# A Helical Minibinder Against a NifU Domain

A phenylalanine at the end of a strand, close to two cysteine-bearing loops, marked the site studied here. The target was a NIF system FeS cluster assembly NifU N-terminal domain-containing protein, and its partner was a 65-residue minibinder.

Target sequence: MYTEKVLDHFQHPRNVGELKDANGVGMVGNAKCGDIMQMFIKVNDDEIIEDVSFKTFGCGAAVATSSMATEMIKGKSVDDALKLSNAAVVEALEGLPPQKLHCSVLAEEAVKAAVEDYRKKKAEKAGEDCTETK

Starting binder sequence: LPAWLKRNTRFAYRVYRETGDFDMFRKGARNMKAELGELFVRVITSVLREEGDMAVLRRILRALQ

The predicted pose of the binder on its target:
Amino acid sequence: MYTEKVLDHFQHPRNVGELKDANGVGMVGNAKCGDIMQMFIKVNDDEIIEDVSFKTFGCGAAVATSSMATEMIKGKSVDDALKLSNAAVVEALEGLPPQKLHCSVLAEEAVKAAVEDYRKKKAEKAGEDCTETK
Amino acid sequence: LPAWLKRNTRFAYRVYRETGDFDMFRKGARNMKAELGELFVRVITSVLREEGDMAVLRRILRALQ
């Protein structure tokens, strides 16, 4: 059974949409349940995620964890955002059914993918890399 | 029909169009029908009719039986 927080975040998700000026974009999927998530972040010169949005499709657990995760990382450094665990998000939602825990992993994976994309693009723009660096 | 659910469903369809991965689209759709029942069937029908992809609509409706 979903908690009231999960139902709220599933039916009224926060941070849905796109960022026009995103400098990090990640897209991840879960082959077990067919969930997908795309995350957009805007990271400033101080390495702070100043804005975040996402698009998603999947089970209610995936939607709710994406909504909560984006709320939790907004205003955090990229290093702090990478510390976000699935367990912390589940705790903030006051629990998920055990069979839904694997669907909730997408939010953690999406944060990692978006931050990795940001860092790759930043390294390429710095011009300090040889052509073998990704 | 709820606008947020149509928006999310359209996103999933467009990911399918970009990737060619019907199996992911089908699994996600089956999961959503399990949670929302016939409401989701009406939403995905509406979305795919608006997108004009009747071939995929027939495929996904068969998969949701």
């Amino acid at each position: 059974m979903y908690t009231e927080k999960v139902l709220d975040h599933f039916q009224h998700p926060r941070n849905v949409g796109e960022l026009k000026d995103a400098n990090g974009v990640g897209m991840v999927g879960n082959a077990k349940c067919g969930d997908i998530m795309q995350m957009f972040i805007k990271v400033n010169d101080d390495e702070i995620i100043e804005d975040v949005s996402f698009k998603t499709f999947g089970c209610g657990a995936a939607v709710a964890t994406s909504s909560m995760a984006t709320e939790m990382i907004k205003g955090k450094s990229v290093d702090d955002a990478l510390k976000l665990s699935n367990a912390a998000v589940v705790e903030a939602l006051e629990g998920l059914p055990p069979q839904k825990l694997h669907c909730s992993v997408l939010a953690e994976e999406a944060v990692k993918a978006a931050v990795e994309d940001y860092r790759k693009k930043k390294a390429e723009k710095a011009g300090e890399d040889c052509t073998e660096t990704k | 029909l709820p606008a947020w659910l149509k928006r999310n469903t359209r996103f999933a369809y467009r990911v399918y169009r970009e990737t060619g991965d019907f199996d992911m689209f089908r699994k996600g759709a089956r999961n959503m029908k399990a949670e929302l029942g016939e409401l989701f069937v009406r939403v995905i029908t509406s979305v795919l009719r608006e997108e004009g992809d009747m071939a995929v609509l027939r495929r996904i409706l068969r998969a949701l039986q």

All structures were computer models, and all effects on binding were predicted from them, not measured. Each mutant was made from, and compared with, the working design, meaning the best binder so far.

## Helices 1 and 2 across the site

The first mutant combined W4V, K27I and M32E. In the starting binder, W4 lay against target F10, K27 hydrogen-bonded to the backbone of target A31, and M32 covered target F57, G58 and C59. Predicted affinity fell. V4 had no steady partner, I27 met target C33, and E32 kept target F57 while hydrogen-bonding to the C59 backbone. Lost nonpolar coverage may have outweighed the new contacts.

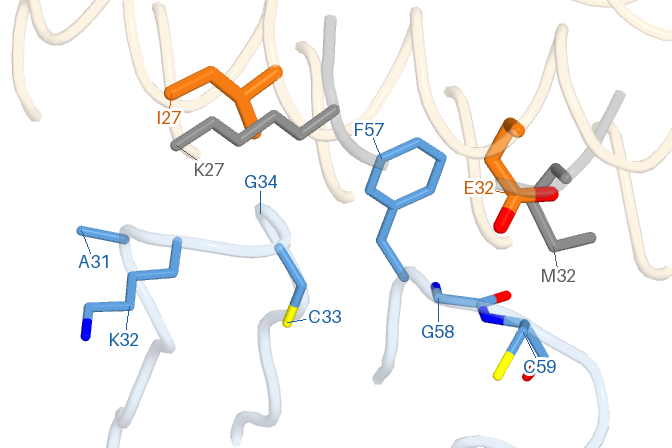
M32E and K27I near target A31, C33, F57 and C59, with old side chains gray, new ones orange and target residues blue. Only one of the repeated predictions is pictured each time, with dashes for its possible hydrogen bonds; the text goes by what most predictions agree on, which may be fewer bonds.

L36H changed a helix 2 leucine that had no steady target contact. Predicted affinity held about level. The histidine found no partner either, which probably explained the tolerance.

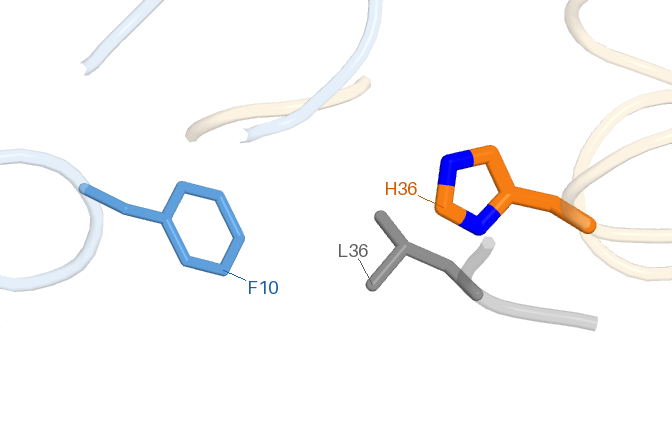
L36H beside target F10.

T9F, F11D and V15Y all lay in helix 1. T9 grazed target F57, F11 nestled among the target's strand residues M27, I36, Q38, K55 and T56, and V15 touched target I36. The mutant came out far behind in the prediction and could not be placed reliably. Putting a charge where a ring had packed was a plausible cause, though it was not tested alone.

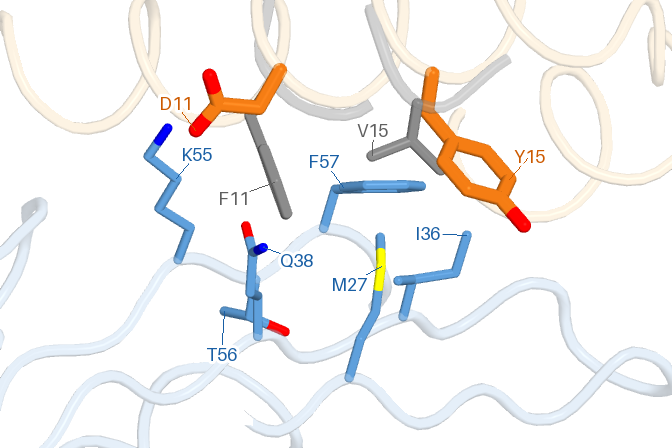
F11D and V15Y near target M27, I36 and K55.

A29P replaced an alanine that only brushed target F57, and predicted affinity fell. Proline packed against that ring and helix 1 gained contacts, but binder M24 lost target G29 and N30, and binder M32 lost target G58. Lacking a backbone hydrogen-bond donor, proline may have distorted helix 2.

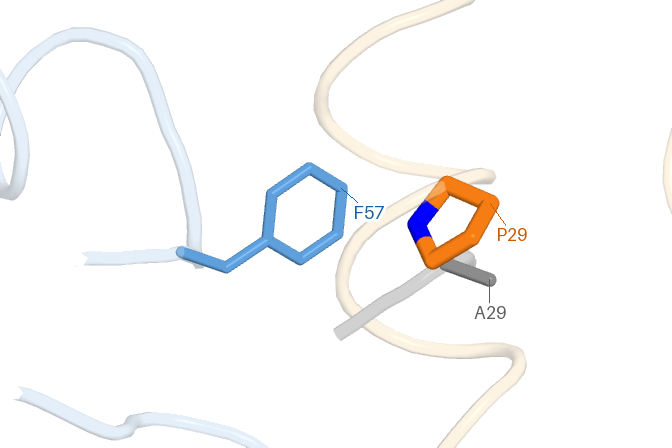
A29P beside target F57.

F11D was next combined with N31Y and L36M. F11 sat on the target's strands, N31 skimmed target C33 and D35, and L36 had no steady partner. Predicted affinity fell steeply, and no dependable complex emerged. Suspicion again rested on the aspartate, without clearing its companions.

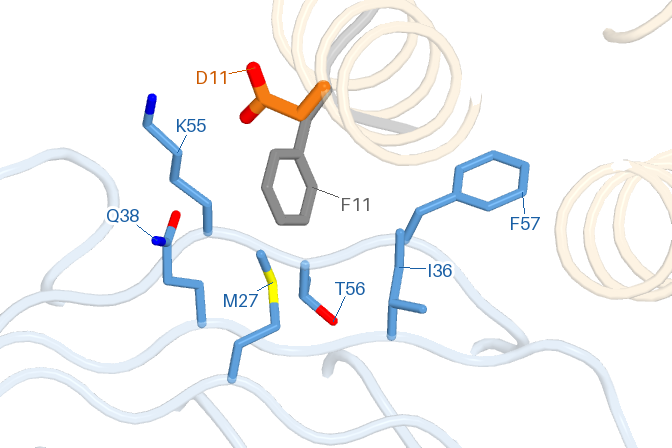
F11D, overlaid on the working design's pose, near target I36, Q38 and K55.

A12Y enlarged an alanine that lay against target F57. This single mutation put the binder far behind in the prediction, with its placement uncertain. There was probably no room for a ring between helix 1 and the target.

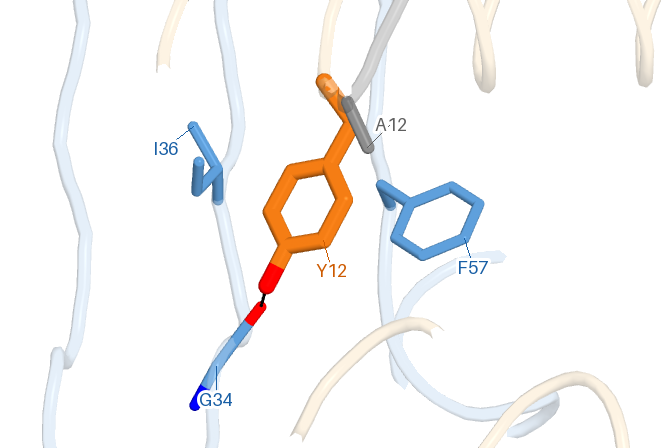
A12Y near target G34, I36 and F57.

V15W, A29I and N31I altered a contact with target I36, a light touch on target F57, and light touches on target C33 and D35, respectively. The prediction placed the mutant behind. W15 spread over target M27, V28 and I36, I29 still grazed target F57, and I31 packed against target C33. These broader contacts did not explain the decline.

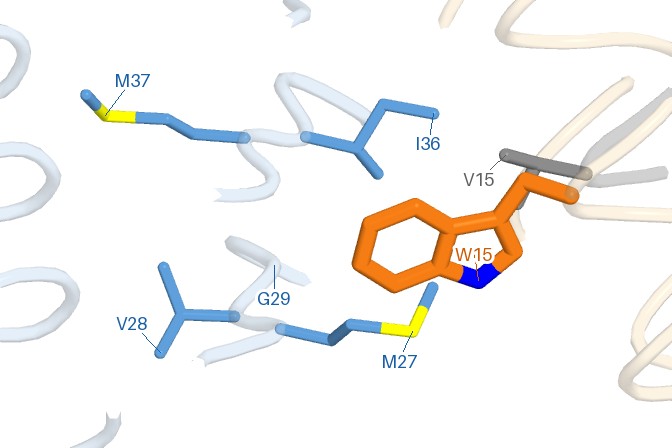
V15W near target M27, V28 and I36.

Another mutant carried V15R, K27G and E35Y. V15 had touched target I36 and K27 the target's A31 backbone, while E35 had met target C59, hydrogen-bonded to target Y2 and formed a salt bridge with target K100. Predicted affinity fell sharply. With no trustworthy model, the lost charge pair, a helix loosened by glycine and an arginine on a nonpolar patch all remained possible causes.

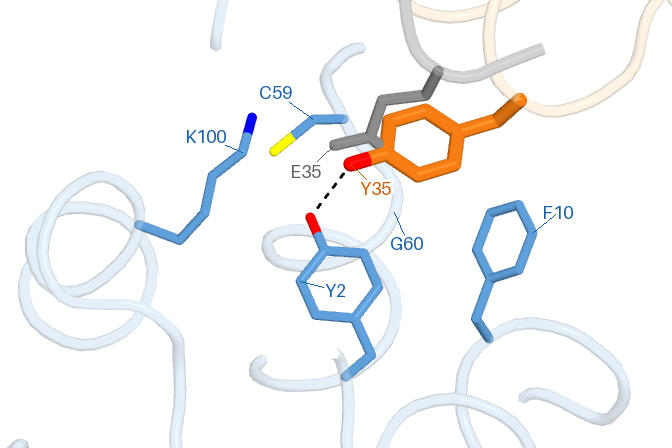
E35Y near target Y2, C59 and K100.

F11Y, G28F and F40E involved three helices. F11 occupied its strand pocket, G28 lay lightly against target C33, G34 and F57, and F40 leaned on target F57. The mutant came out far behind in the prediction, without a convincing bound arrangement. Crowding at binder position 28 or a charge at 40 could have been responsible.

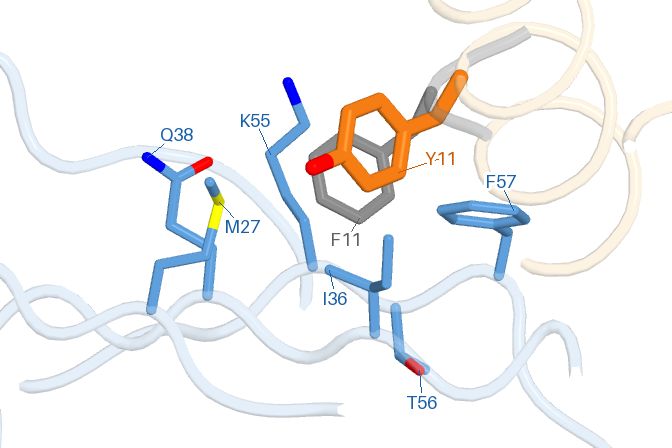
F11Y among target M27, I36, Q38 and T56.

## The strand face and its surroundings

L1P, A12G and D21N changed two loop residues without steady target contacts and the alanine resting on target F57. Predicted affinity rose greatly, and this mutant became the working design. P1 and N21 remained unengaged, and G12 only grazed target I36 and F57. Binder W4 gained target P13 and V16, and binder T9 packed against target F57, while binder M24 lost target G29 and N30 and binder M32 lost target F57. Removing a methyl group may have let helix 1 settle better, but the three mutations were not separated.

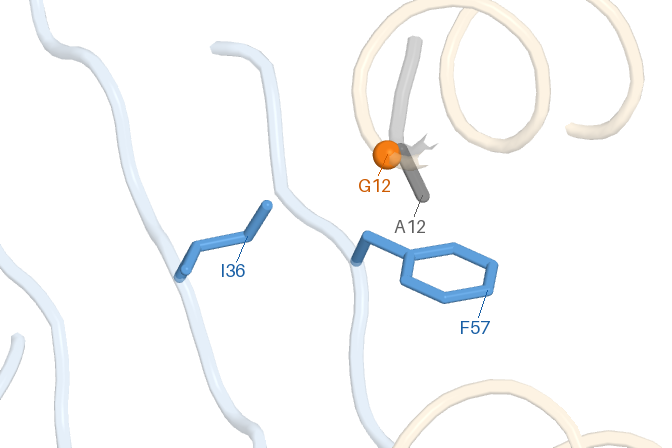
A12G beside target I36 and F57.

L39A shortened a helix 3 leucine with no steady target contact. A large fall in predicted affinity followed. Alanine made no steady contact either, yet binder T9 lost target F57, and binder E35 lost a hydrogen bond to the target's G60 backbone. The leucine probably helped hold the binder's helices in position.

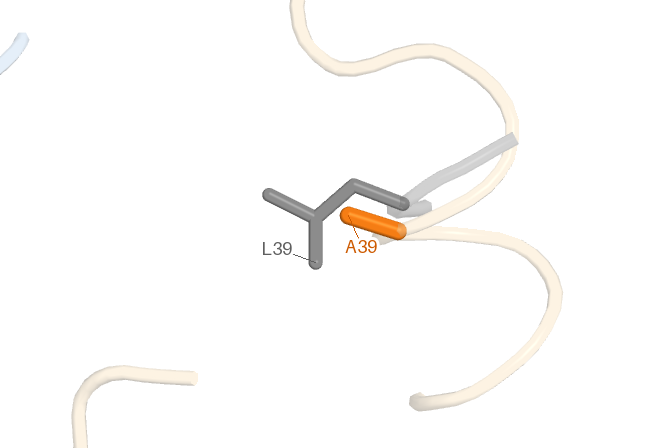
L39A, with no target residue close enough to be drawn.

R7L replaced an arginine that scarcely reached target V16. The mutant came out ahead in the prediction and became the working design. L7 packed against target G17 and K55. Leucine likely suited these neighbors because glycine exposes its backbone and lysine has a long nonpolar stem.

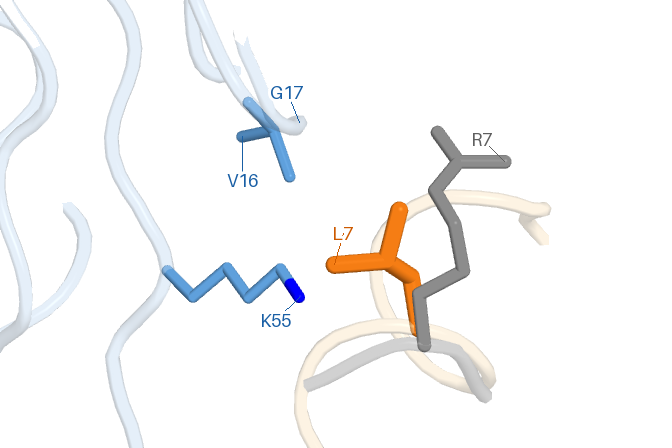
R7L near target V16, G17 and K55.

## The loops and the strand pocket

K27Y, E35G and F40L came together. K27 now touched target C33 and hydrogen-bonded to the A31 and K32 backbone, E35 engaged target Y2, F10, G60 and K100, and F40 met target F57. Predicted affinity fell. Y27 merely skimmed its loop, G35 grazed target F10, and L40 had no steady partner. Gains elsewhere, including a hydrogen bond from binder N31 to target D35, apparently did not repay these losses.

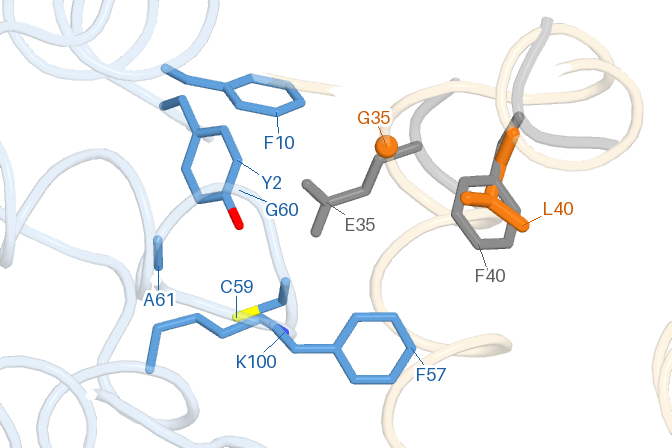
E35G and F40L near target Y2, F10, F57 and K100.

F11Y, now alone, added a hydroxyl to the ring lying among target M27, I36, M37, Q38, K55 and T56. The prediction was essentially unchanged. Tyrosine lost target M27 but hydrogen-bonded to the Q38 backbone, seemingly an even trade. This pointed to G28F or F40E in the earlier triple mutant, although the working design had since changed.

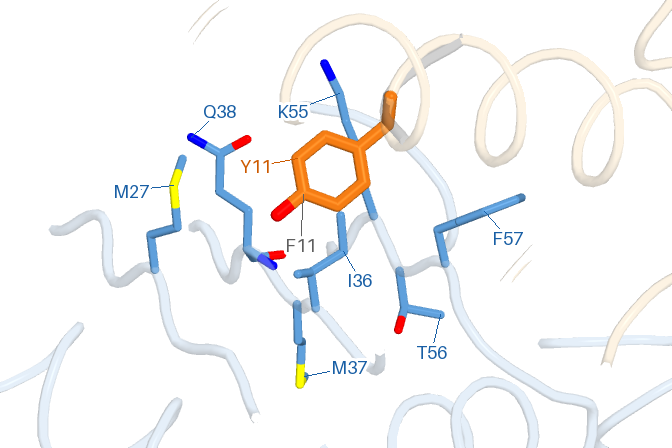
F11Y among target M27, M37 and Q38.

W4H, G28R and E35V followed. W4 had covered target F10, P13, V16 and V63, G28 had brushed target C33, G34, F57 and G58, and E35 had held its polar links to target Y2, G60 and K100. The mutant came out far behind in the prediction. H4 retained only target P13 and V16, and V35 only target F10. R28 hydrogen-bonded to the target's G34 backbone and lay along I36, F57 and G58, but binder N31 lost target C33 and C59. The reduced aromatic coverage and broken polar links probably outweighed the arginine's contacts.

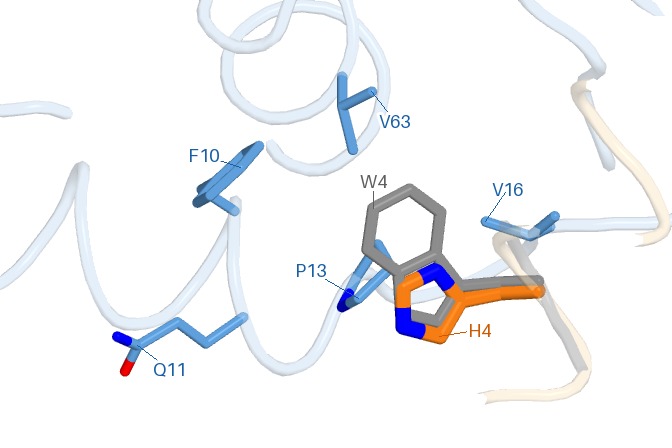
W4H near target F10, P13, V16 and V63.

G12S, A29Y and L36Q changed two small residues that grazed target F57 and a leucine that now rested on target F10. Predicted affinity fell a long way. S12 and Y29 both pressed against target F57, binder F25 lost that ring, and Q36 barely reached target F10. Added bulk may have shifted the helices, though the polar glutamine could also have contributed.

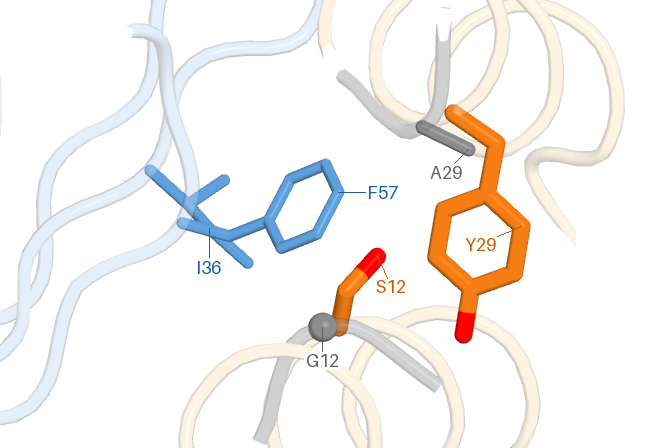
G12S and A29Y near target I36 and F57.

N8L, F11W and M24I altered an asparagine hydrogen-bonded to the target's T56 backbone, the pocket phenylalanine, and a methionine lying on target A31 and G34. The prediction put this mutant far behind and gave it no reliable placement. Leucine's side chain could not make that hydrogen bond, and tryptophan may have overfilled the pocket, but neither effect was isolated.

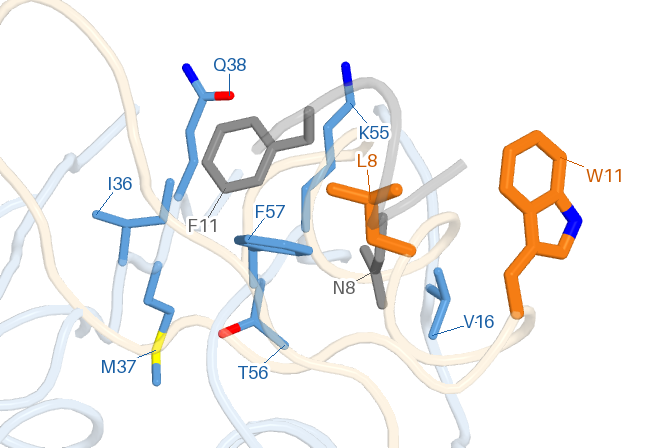
F11W and N8L, overlaid on the working design's pose, near target I36, K55 and T56.

F11L exchanged the ring on the target's strands for a smaller aliphatic side chain. Predicted affinity fell. Leucine kept the pocket contacts except target M37. Despite some gains elsewhere, binder L7 lost target K55 and binder M32 lost target C59. A flat ring probably filled the pocket better.

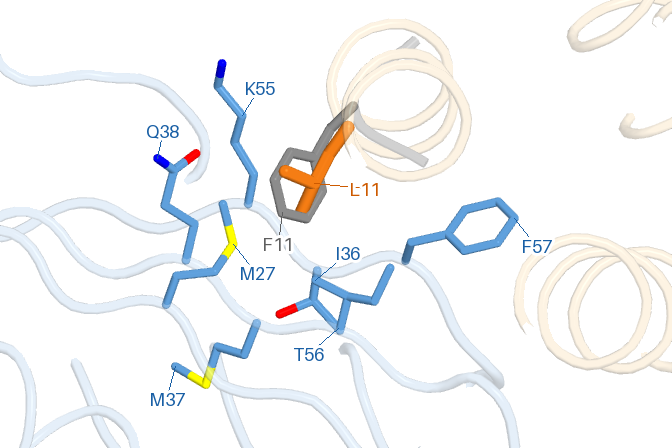
F11L among target M27, I36, M37 and K55.

## The whole interface

The best design carried L1P, R7L, A12G and D21N, and came out far ahead of the start in the prediction, with a confidently modelled interface.

Final binder sequence: PPAWLKLNTRFGYRVYRETGNFDMFRKGARNMKAELGELFVRVITSVLREEGDMAVLRRILRALQ

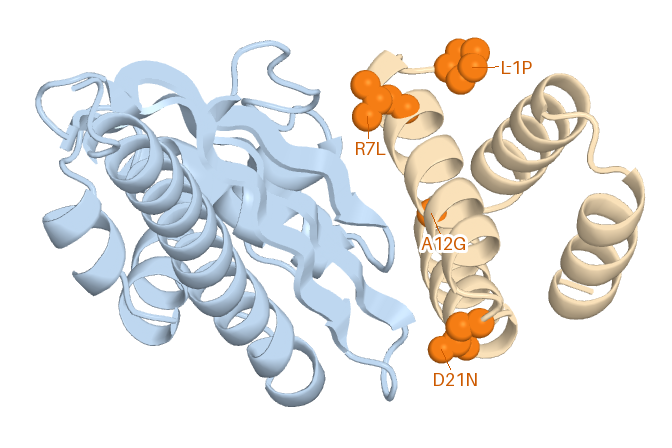
The final complex, with the target pale blue, the binder pale orange and side chains that differ from the start as orange spheres.

On helix 1, the predictions favored phenylalanine or tyrosine at binder position 11 against the target's strands, and leucine at 7 beside target G17 and K55. With less certainty, because the evidence came largely from combined mutations, they favored glycine at 12 near target F57, tryptophan at 4 over target F10, P13 and V16, and nonpolar M32 and F40 along target F57 to C59. The favored design also kept binder N8, K27 and N31 hydrogen-bonded to the target's backbone, and acidic E35 paired with target Y2 and K100.

The predictions disfavored a large side chain at binder position 12, proline at 29, leucine at 11 and shortening of L39, even though it lay outside the interface. Combinations that placed aspartate or tryptophan at 11, or bulk at 28, also fared poorly.